The target, a tetratricopeptide repeat protein from Vibrionales (possibly just one domain of it): MDLQQCWTHYLKAEQLLEQGHWPEAHYLYELVLSHLPSHLQDALMDNETKPCQFSCLVTGLRDAAVSQSEILNKMGQHQRAFDLLNQTYAQLQFVSIESFDLVQATQHVIQNQCEDLLRHMGAFCSAQRSAQWMLEFEHVQKAHHYFSTLKQYNSAMESSHTIN

The starting design, an 85-residue minibinder: NRKDEEIEEARDMVIYLLLFAIKLAQAYVKGKDENNDDSSSYLKYRIKKFIKLVGKIVEKVGNPEISSIYKELVRIILSLLSKAQ

In silico complex, binder last:
Amino acid sequence: MDLQQCWTHYLKAEQLLEQGHWPEAHYLYELVLSHLPSHLQDALMDNETKPCQFSCLVTGLRDAAVSQSEILNKMGQHQRAFDLLNQTYAQLQFVSIESFDLVQATQHVIQNQCEDLLRHMGAFCSAQRSAQWMLEFEHVQKAHHYFSTLKQYNSAMESSHTIN
Amino acid sequence: NRKDEEIEEARDMVIYLLLFAIKLAQAYVKGKDENNDDSSSYLKYRIKKFIKLVGKIVEKVGNPEISSIYKELVRIILSLLSKAQ
């Protein structure tokens, strides 16, 4: 499924969800989420990708994941909903630590989407009223903190190489 | 104290980031076991690349305790990923 087909499915899924047709929306979001990460990776490796194009991919991936997680929660599939949010968060953070100029140009967008995913995971875990789920969220919050630390180490290493 | 704080921070970074990677690898394996044809091969590749990046920092820090923790957690991650092929 090419990128234009991904966007077409994404827009149709949003329309279906607004109309209350969540089983059909769920199917289309599944297709989008199966292919959009590959398109994000391809865009990262393409020298011709513009920051606005990359930002649209990042935002679209987050939007699809959030909508699908909400549907999964309505279906009672709470673990799958959390895993989808967490996997999407991880994909964006793994992109954010790359040293490409495109990543630096879009870092603000990437971090905004990561923080939004973290907020959704927090709301999900809190709604479960479970100590186990609150521990899961605490671990993701710690990981989020240490992704920032990791970026500081990478920045220091790049500065050392540049200055030397 | 400052040196101790830097070592403790690096140790906590390694622990929490690699535990996060373990959770991802566990979820990835579960998706494969359920015959979910999620083409997340990029996630597996990204996890491997991520643990190598953490390893560069562990090597630079040079602390034996941190290196031991890193090796143990990486063994767990790689074992999980090999089950998913």

The site was a largely helical surface of the target, with a nonpolar stretch running through A90, F94, I97, Y146, F147 and L150, and charged side chains such as E98 and E136 around it. The binder met it with M13, L17, F20 and L24 from its first helix and I47, F50, L53 and I57 from its second.

All structures and binding effects described here were inferred by computation, and none was observed in an experiment. A script chose swaps in the binder, and each mutant was built on and compared with the baseline, the best design up to that point.

With E9→M and K49→A made, recognition of the target was predicted to continue about unaltered. In the first helix, E9 had rested against target Y146, whereas methionine lay against T149. In the second, alanine gave up the salt bridge from K49 to target E98. That charge pair seemed dispensable, perhaps because water competes well for surface charges. The starting design remained the baseline.

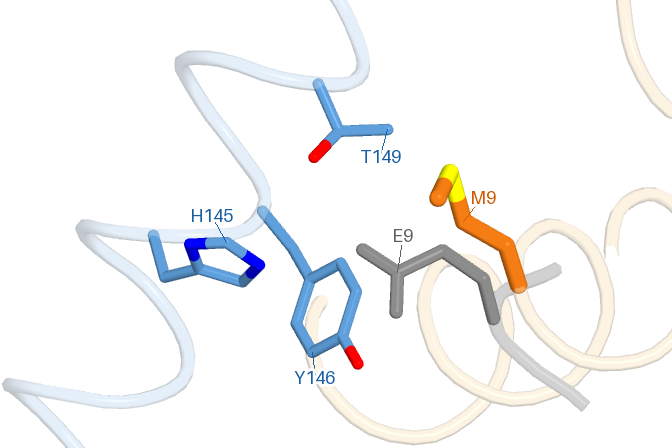
E9→M beside target H145, Y146 and T149, with the old side chain in gray, the new one in orange and target residues in blue. Here and below, any dashes link polar atoms that lie close in one sampled model; the text counts only contacts that most of the models share.

The predicted effect of Y16→L with I47→F was much weaker binding. Leucine kept the tyrosine's partners, target K142 and Y146, and phenylalanine still met target F94. Nearby, however, binder M13 lost target Y153, and binder L17 lost A143 and L150. The altered shapes may have unsettled the first helix, though neither swap could be blamed individually. Both were dropped.

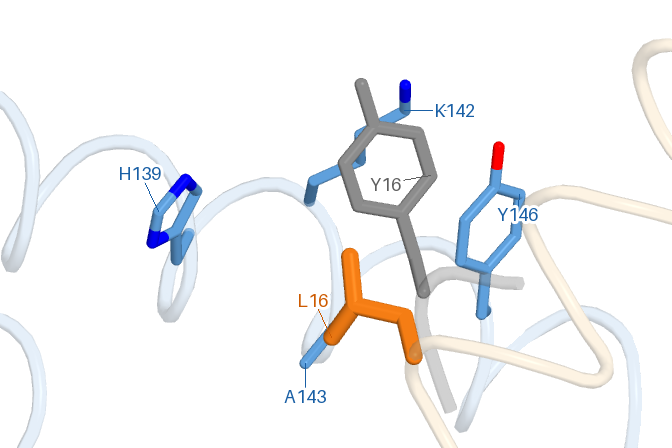
Y16→L with target H139, K142, A143 and Y146.

With K23→P and L43→V present, the binder's modelled hold on the target loosened. Proline removed the salt bridge to target E136, and the shorter valine lost the leucine's faint contact with target Q87, Q91 and F94. Proline also lacks the backbone NH that a helix needs for hydrogen bonding, so distortion of the first helix was a plausible cause. The baseline stayed.

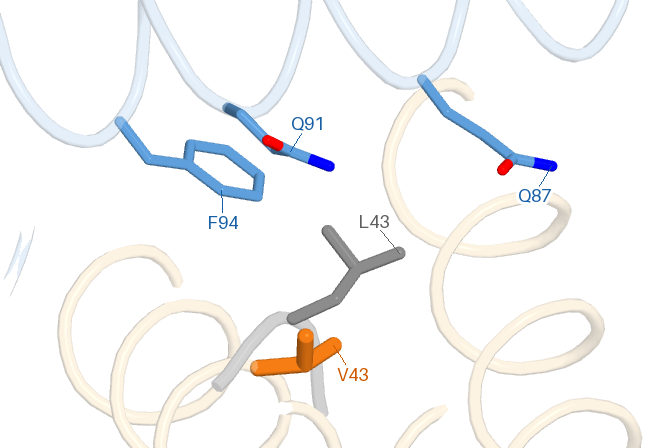
L43→V near target Q87, Q91 and F94.

For this binder, F20→L with R46→Y was predicted to hinder binding severely. The F20 ring had spanned target Y89, A90, A143 and F147, but leucine reached only A90 and F147. In the second helix, tyrosine preserved a hydrogen bond to target Q41 and contact with F94, while forfeiting the salt bridge to E98. Poorer filling at 20 or a rigid ring at 46 could have been responsible, and the pair was discarded.

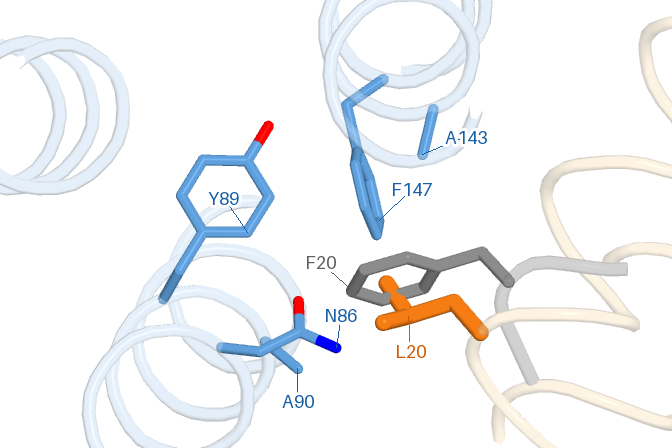
F20→L among target N86, Y89, A90, A143 and F147.

Given F20→Q and K23→E, the mutant was expected to roughly equal the baseline in binding. Glutamine retained target Y89, A143 and F147 and added a hydrogen bond to N86, which may have compensated for the missing ring. Glutamate abandoned the salt bridge to target E136 and sat near the like-charged D83. Neither an aromatic at 20 nor a positive charge at 23 thus appeared essential, which made a lost salt bridge alone an unlikely explanation for the proline mutant. Neither swap was kept.

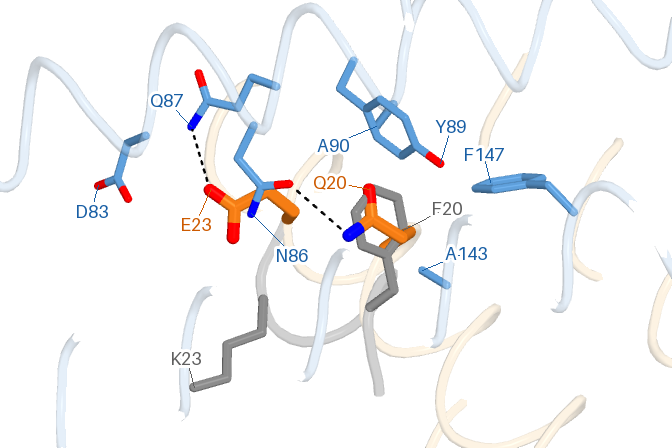
F20→Q and K23→E with target D83, N86, Q87, Y89, A90, A143 and F147.

When L24→E and Y42→N were made, predicted recognition deteriorated. L24 had nestled against target Q87, A90 and F94. Glutamate hydrogen-bonded to N86, but placed a charge beside the nonpolar A90 and F94, where shedding water was probably costly. In the second helix, asparagine only grazed target Q41, whereas tyrosine had covered both S38 and Q41. The baseline was unchanged.

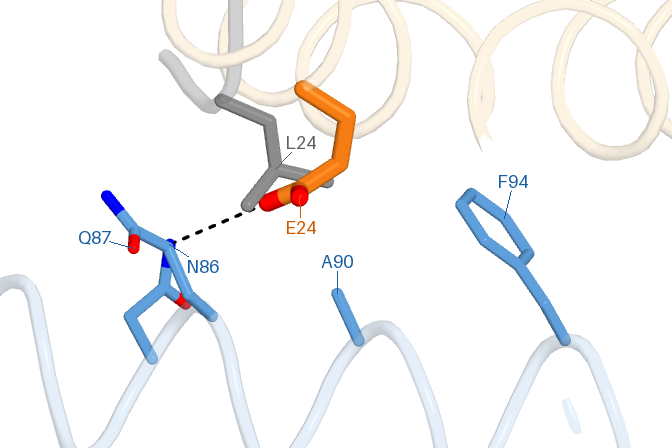
L24→E beside target N86, Q87, A90 and F94.

Together, E9→V, M13→W and A27→R left computed binding neither clearly stronger nor weaker. Valine traded target Y146 for Y153, tryptophan added L150 to the methionine's partners, and arginine formed salt bridges with D83 and E136. Meanwhile, binder F50 and L53 both lost target L150, so the large tryptophan may simply have taken over surface that was already covered. These swaps were not carried forward.

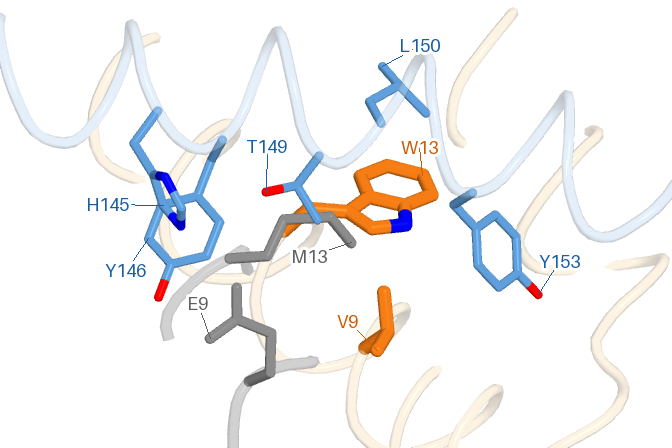
M13→W and E9→V with target H145, Y146, T149, L150 and Y153.

Once L24→F and L53→G were present, the binder's grip was expected to slacken. Phenylalanine kept the leucine's partners and added target Q91. Glycine, however, gave up target I97 and N154 and only brushed L150. Removing a side chain there probably left a gap and made the second helix more flexible, although the ring at 24 may also have contributed. The mutant was set aside.

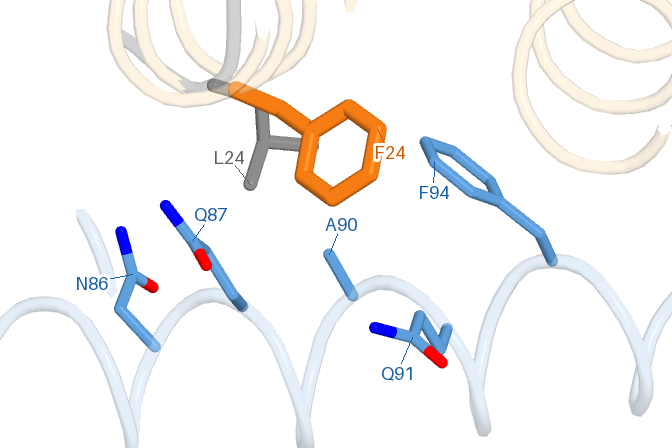
L24→F with target N86, Q87, A90, Q91 and F94.

In the model, A27→S with Y42→V helped binding. Alanine had scarcely reached target D83 and Q87, whereas serine settled against D83 and hydrogen-bonded to Q87, a natural role for a small hydroxyl group on a polar surface. Valine lay against target P37 and S38 instead of S38 and Q41, plausibly a snug fit for a compact nonpolar group. The gain came even though binder R46 lost its salt bridge to target E98. This mutant became the baseline.

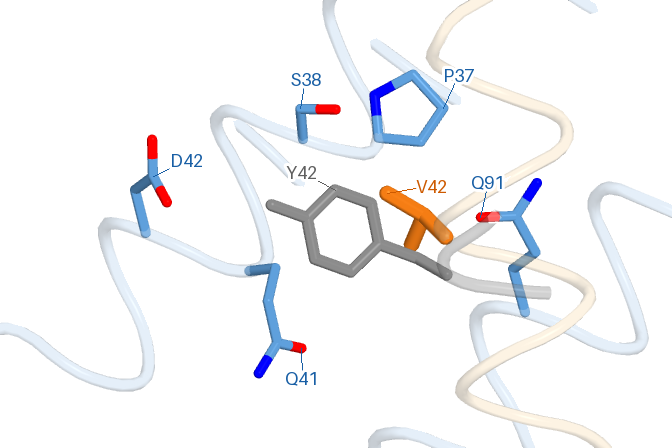
Y42→V near target P37, S38, Q41, D42 and Q91.

Given K30→R and D37→P, the mutant was expected to surpass that baseline in binding. Lysine had only skimmed target Q79, but arginine lay against it and formed a salt bridge with D83, an acid well suited to its broad guanidinium group. In the binder's loop, position 37 exchanged target S34 for E30. Proline there removed a negative charge and may have stiffened the loop without interrupting a helix. Both swaps joined the baseline, with the credit unresolved between them.

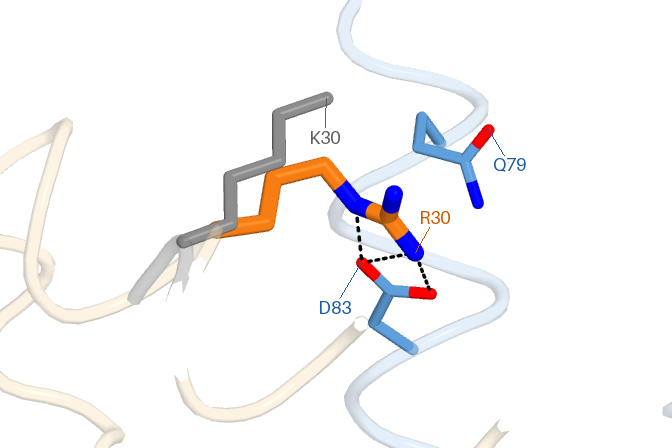
K30→R with target Q79 and D83.

With E9→Y and K60→V introduced, recognition was predicted to stay much the same. Glutamate now made only glancing contacts, while tyrosine hydrogen-bonded to target H145 and T149 and leaned on Y146. Valine at 60 met target Y153 in place of M157. Yet binder D12 lost target Y146 and binder M13 lost Y153, possibly cancelling those gains. The baseline stood.

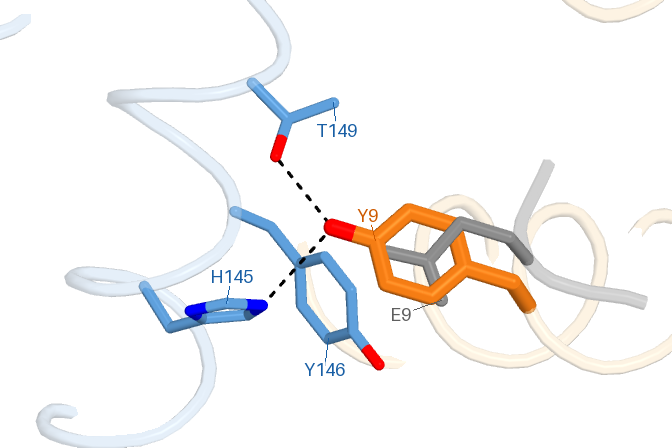
E9→Y beside target H145, Y146 and T149.

The expected effect of L17→F, L19→N and K23→R was little change in binding. Phenylalanine held target Y146, F147 and L150 but lost A143. Asparagine let go of target H139, which arginine picked up through a hydrogen bond while preserving the salt bridge to E136. This looked like a redistribution of contacts along the first helix, and the swaps were left behind.

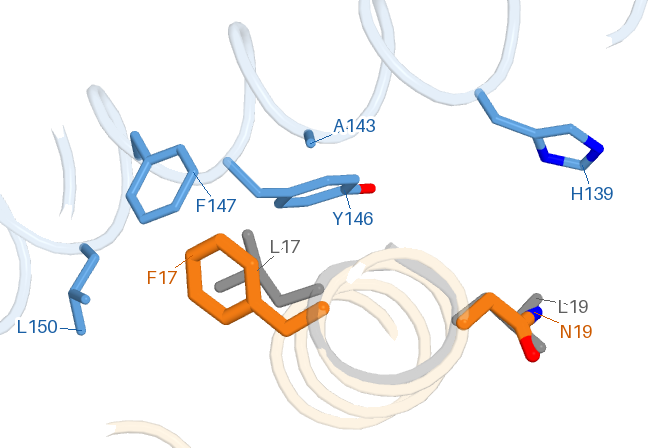
L17→F and L19→N with target H139, A143, Y146, F147 and L150.

With M13→A and K60→V in place, the predicted hold stayed about level. Methionine had touched target Y146, T149, L150 and Y153, and alanine retained only Y146. Valine met target M157, as lysine had. The contacts did not explain why such a loss was tolerated, but alongside the tryptophan mutant it suggested that size mattered little at 13. Neither swap was adopted.

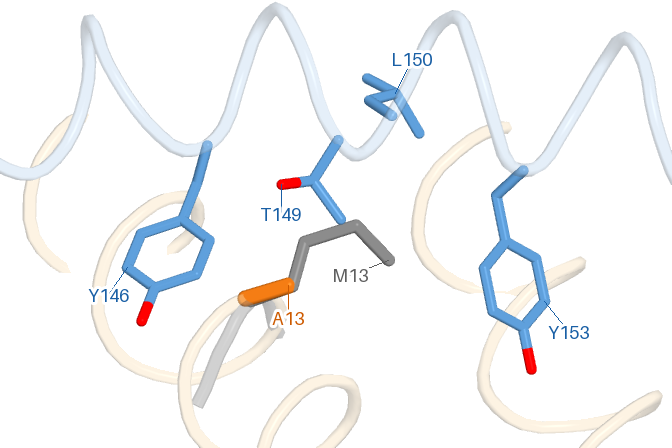
M13→A with target Y146, T149, L150 and Y153.

For this binder, L17→F with K56→R was computed to be roughly binding-neutral. The ring again kept target Y146, F147 and L150 at the expense of A143, while neither lysine nor arginine at 56 engaged the target consistently. The nonpolar patch facing 17 apparently accepted either leucine or phenylalanine, so the baseline kept its place.

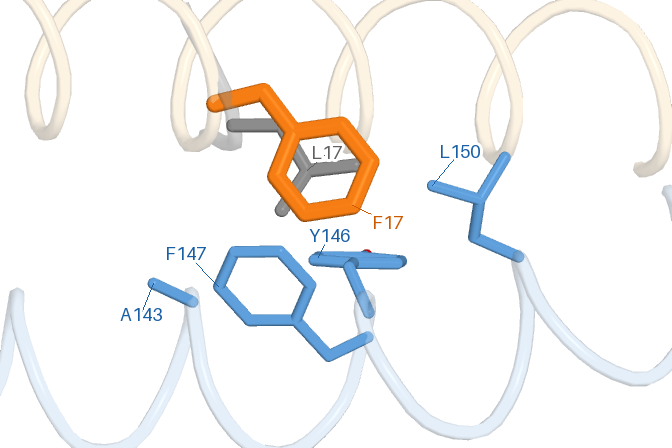
L17→F among target A143, Y146, F147 and L150.

Given L24→K, K56→F and E59→R, the mutant was expected to fall far short of the baseline in binding. Phenylalanine found target M157, and position 59 remained out of regular contact. Like the earlier glutamate, lysine at 24 left target Q87, hydrogen-bonded to N86 and brought a charge beside A90 and F94. This suggested that the spot disfavored either sign of charge, though neither was tested alone. The swaps were rejected.

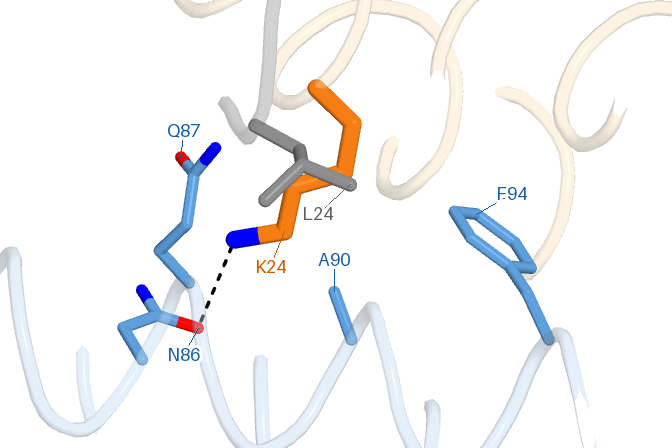
L24→K beside target N86, Q87, A90 and F94.

When S39→N, R46→L and K60→I were made, predicted recognition improved. In the loop, serine had hardly touched target S34, whereas asparagine hydrogen-bonded to Q87. Leucine surrendered the arginine's hydrogen bond to target Q41 but fitted against Q41, Q91 and F94. An aliphatic group plausibly suited the F94 ring, particularly as the baseline's arginine no longer paired with E98. Isoleucine at 60 lost target M157 and found no lasting partner. All three were carried forward.

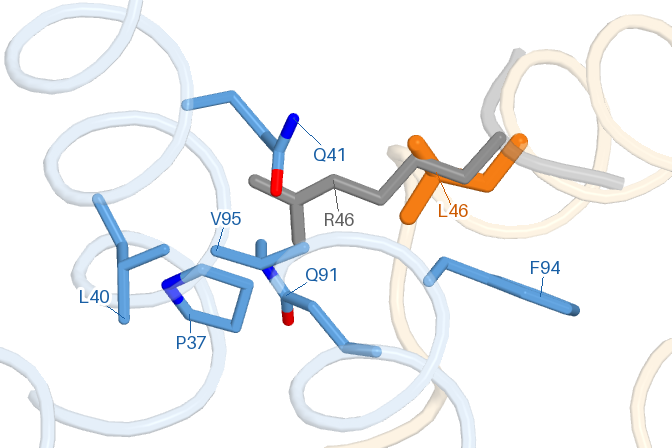
R46→L with target P37, L40, Q41, Q91, F94 and V95.

That mutant was the best design overall, with a confidently modelled interface and far better predicted binding than the start. It carried A27→S, K30→R, D37→P, S39→N, Y42→V, R46→L and K60→I.

Its sequence: NRKDEEIEEARDMVIYLLLFAIKLAQSYVRGKDENNPDNSSVLKYLIKKFIKLVGKIVEIVGNPEISSIYKELVRIILSLLSKAQ

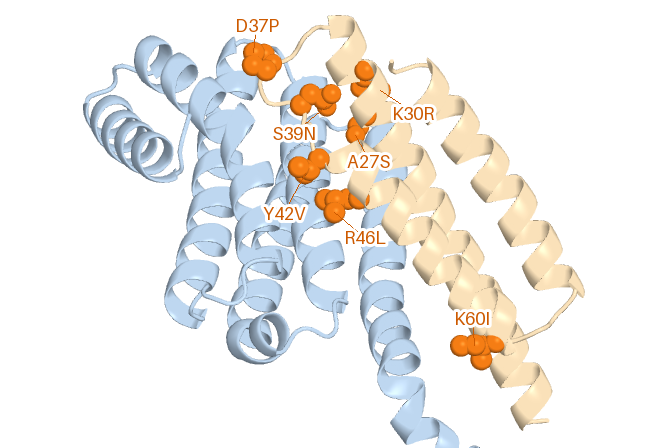
The whole final complex, with the target in pale blue, the binder in pale orange and side chains that differ from the start as orange spheres.

Since swaps always came in groups, lessons about single positions remained inferences. The predictions favored a largely nonpolar center, with binder L17, F20, L24, F50, L53 and I57 covering the target from A90, F94 and I97 to Y146, F147, L150 and Y153, and Y16 lying against K142 and Y146. Position 17 tolerated phenylalanine, and 20 tolerated glutamine alongside K23→E.

The predicted gains came mainly with changes around the binder's loop and the neighboring helix ends. The favored set offered target Q87 hydrogen-bonding partners at 27 and 39, and target D83 an arginine at 30. It also placed proline at 37, valine at 42 against target P37 and S38, and leucine at 46 against target F94. Extra contacts at 9 and 13 brought no clear benefit, and the salt bridges from 23 and 49 appeared optional.

The predictions argued against charge at 24, proline within the helix at 23 and glycine at 53, and strongly against pairing Y16→L with I47→F or F20→L with R46→Y.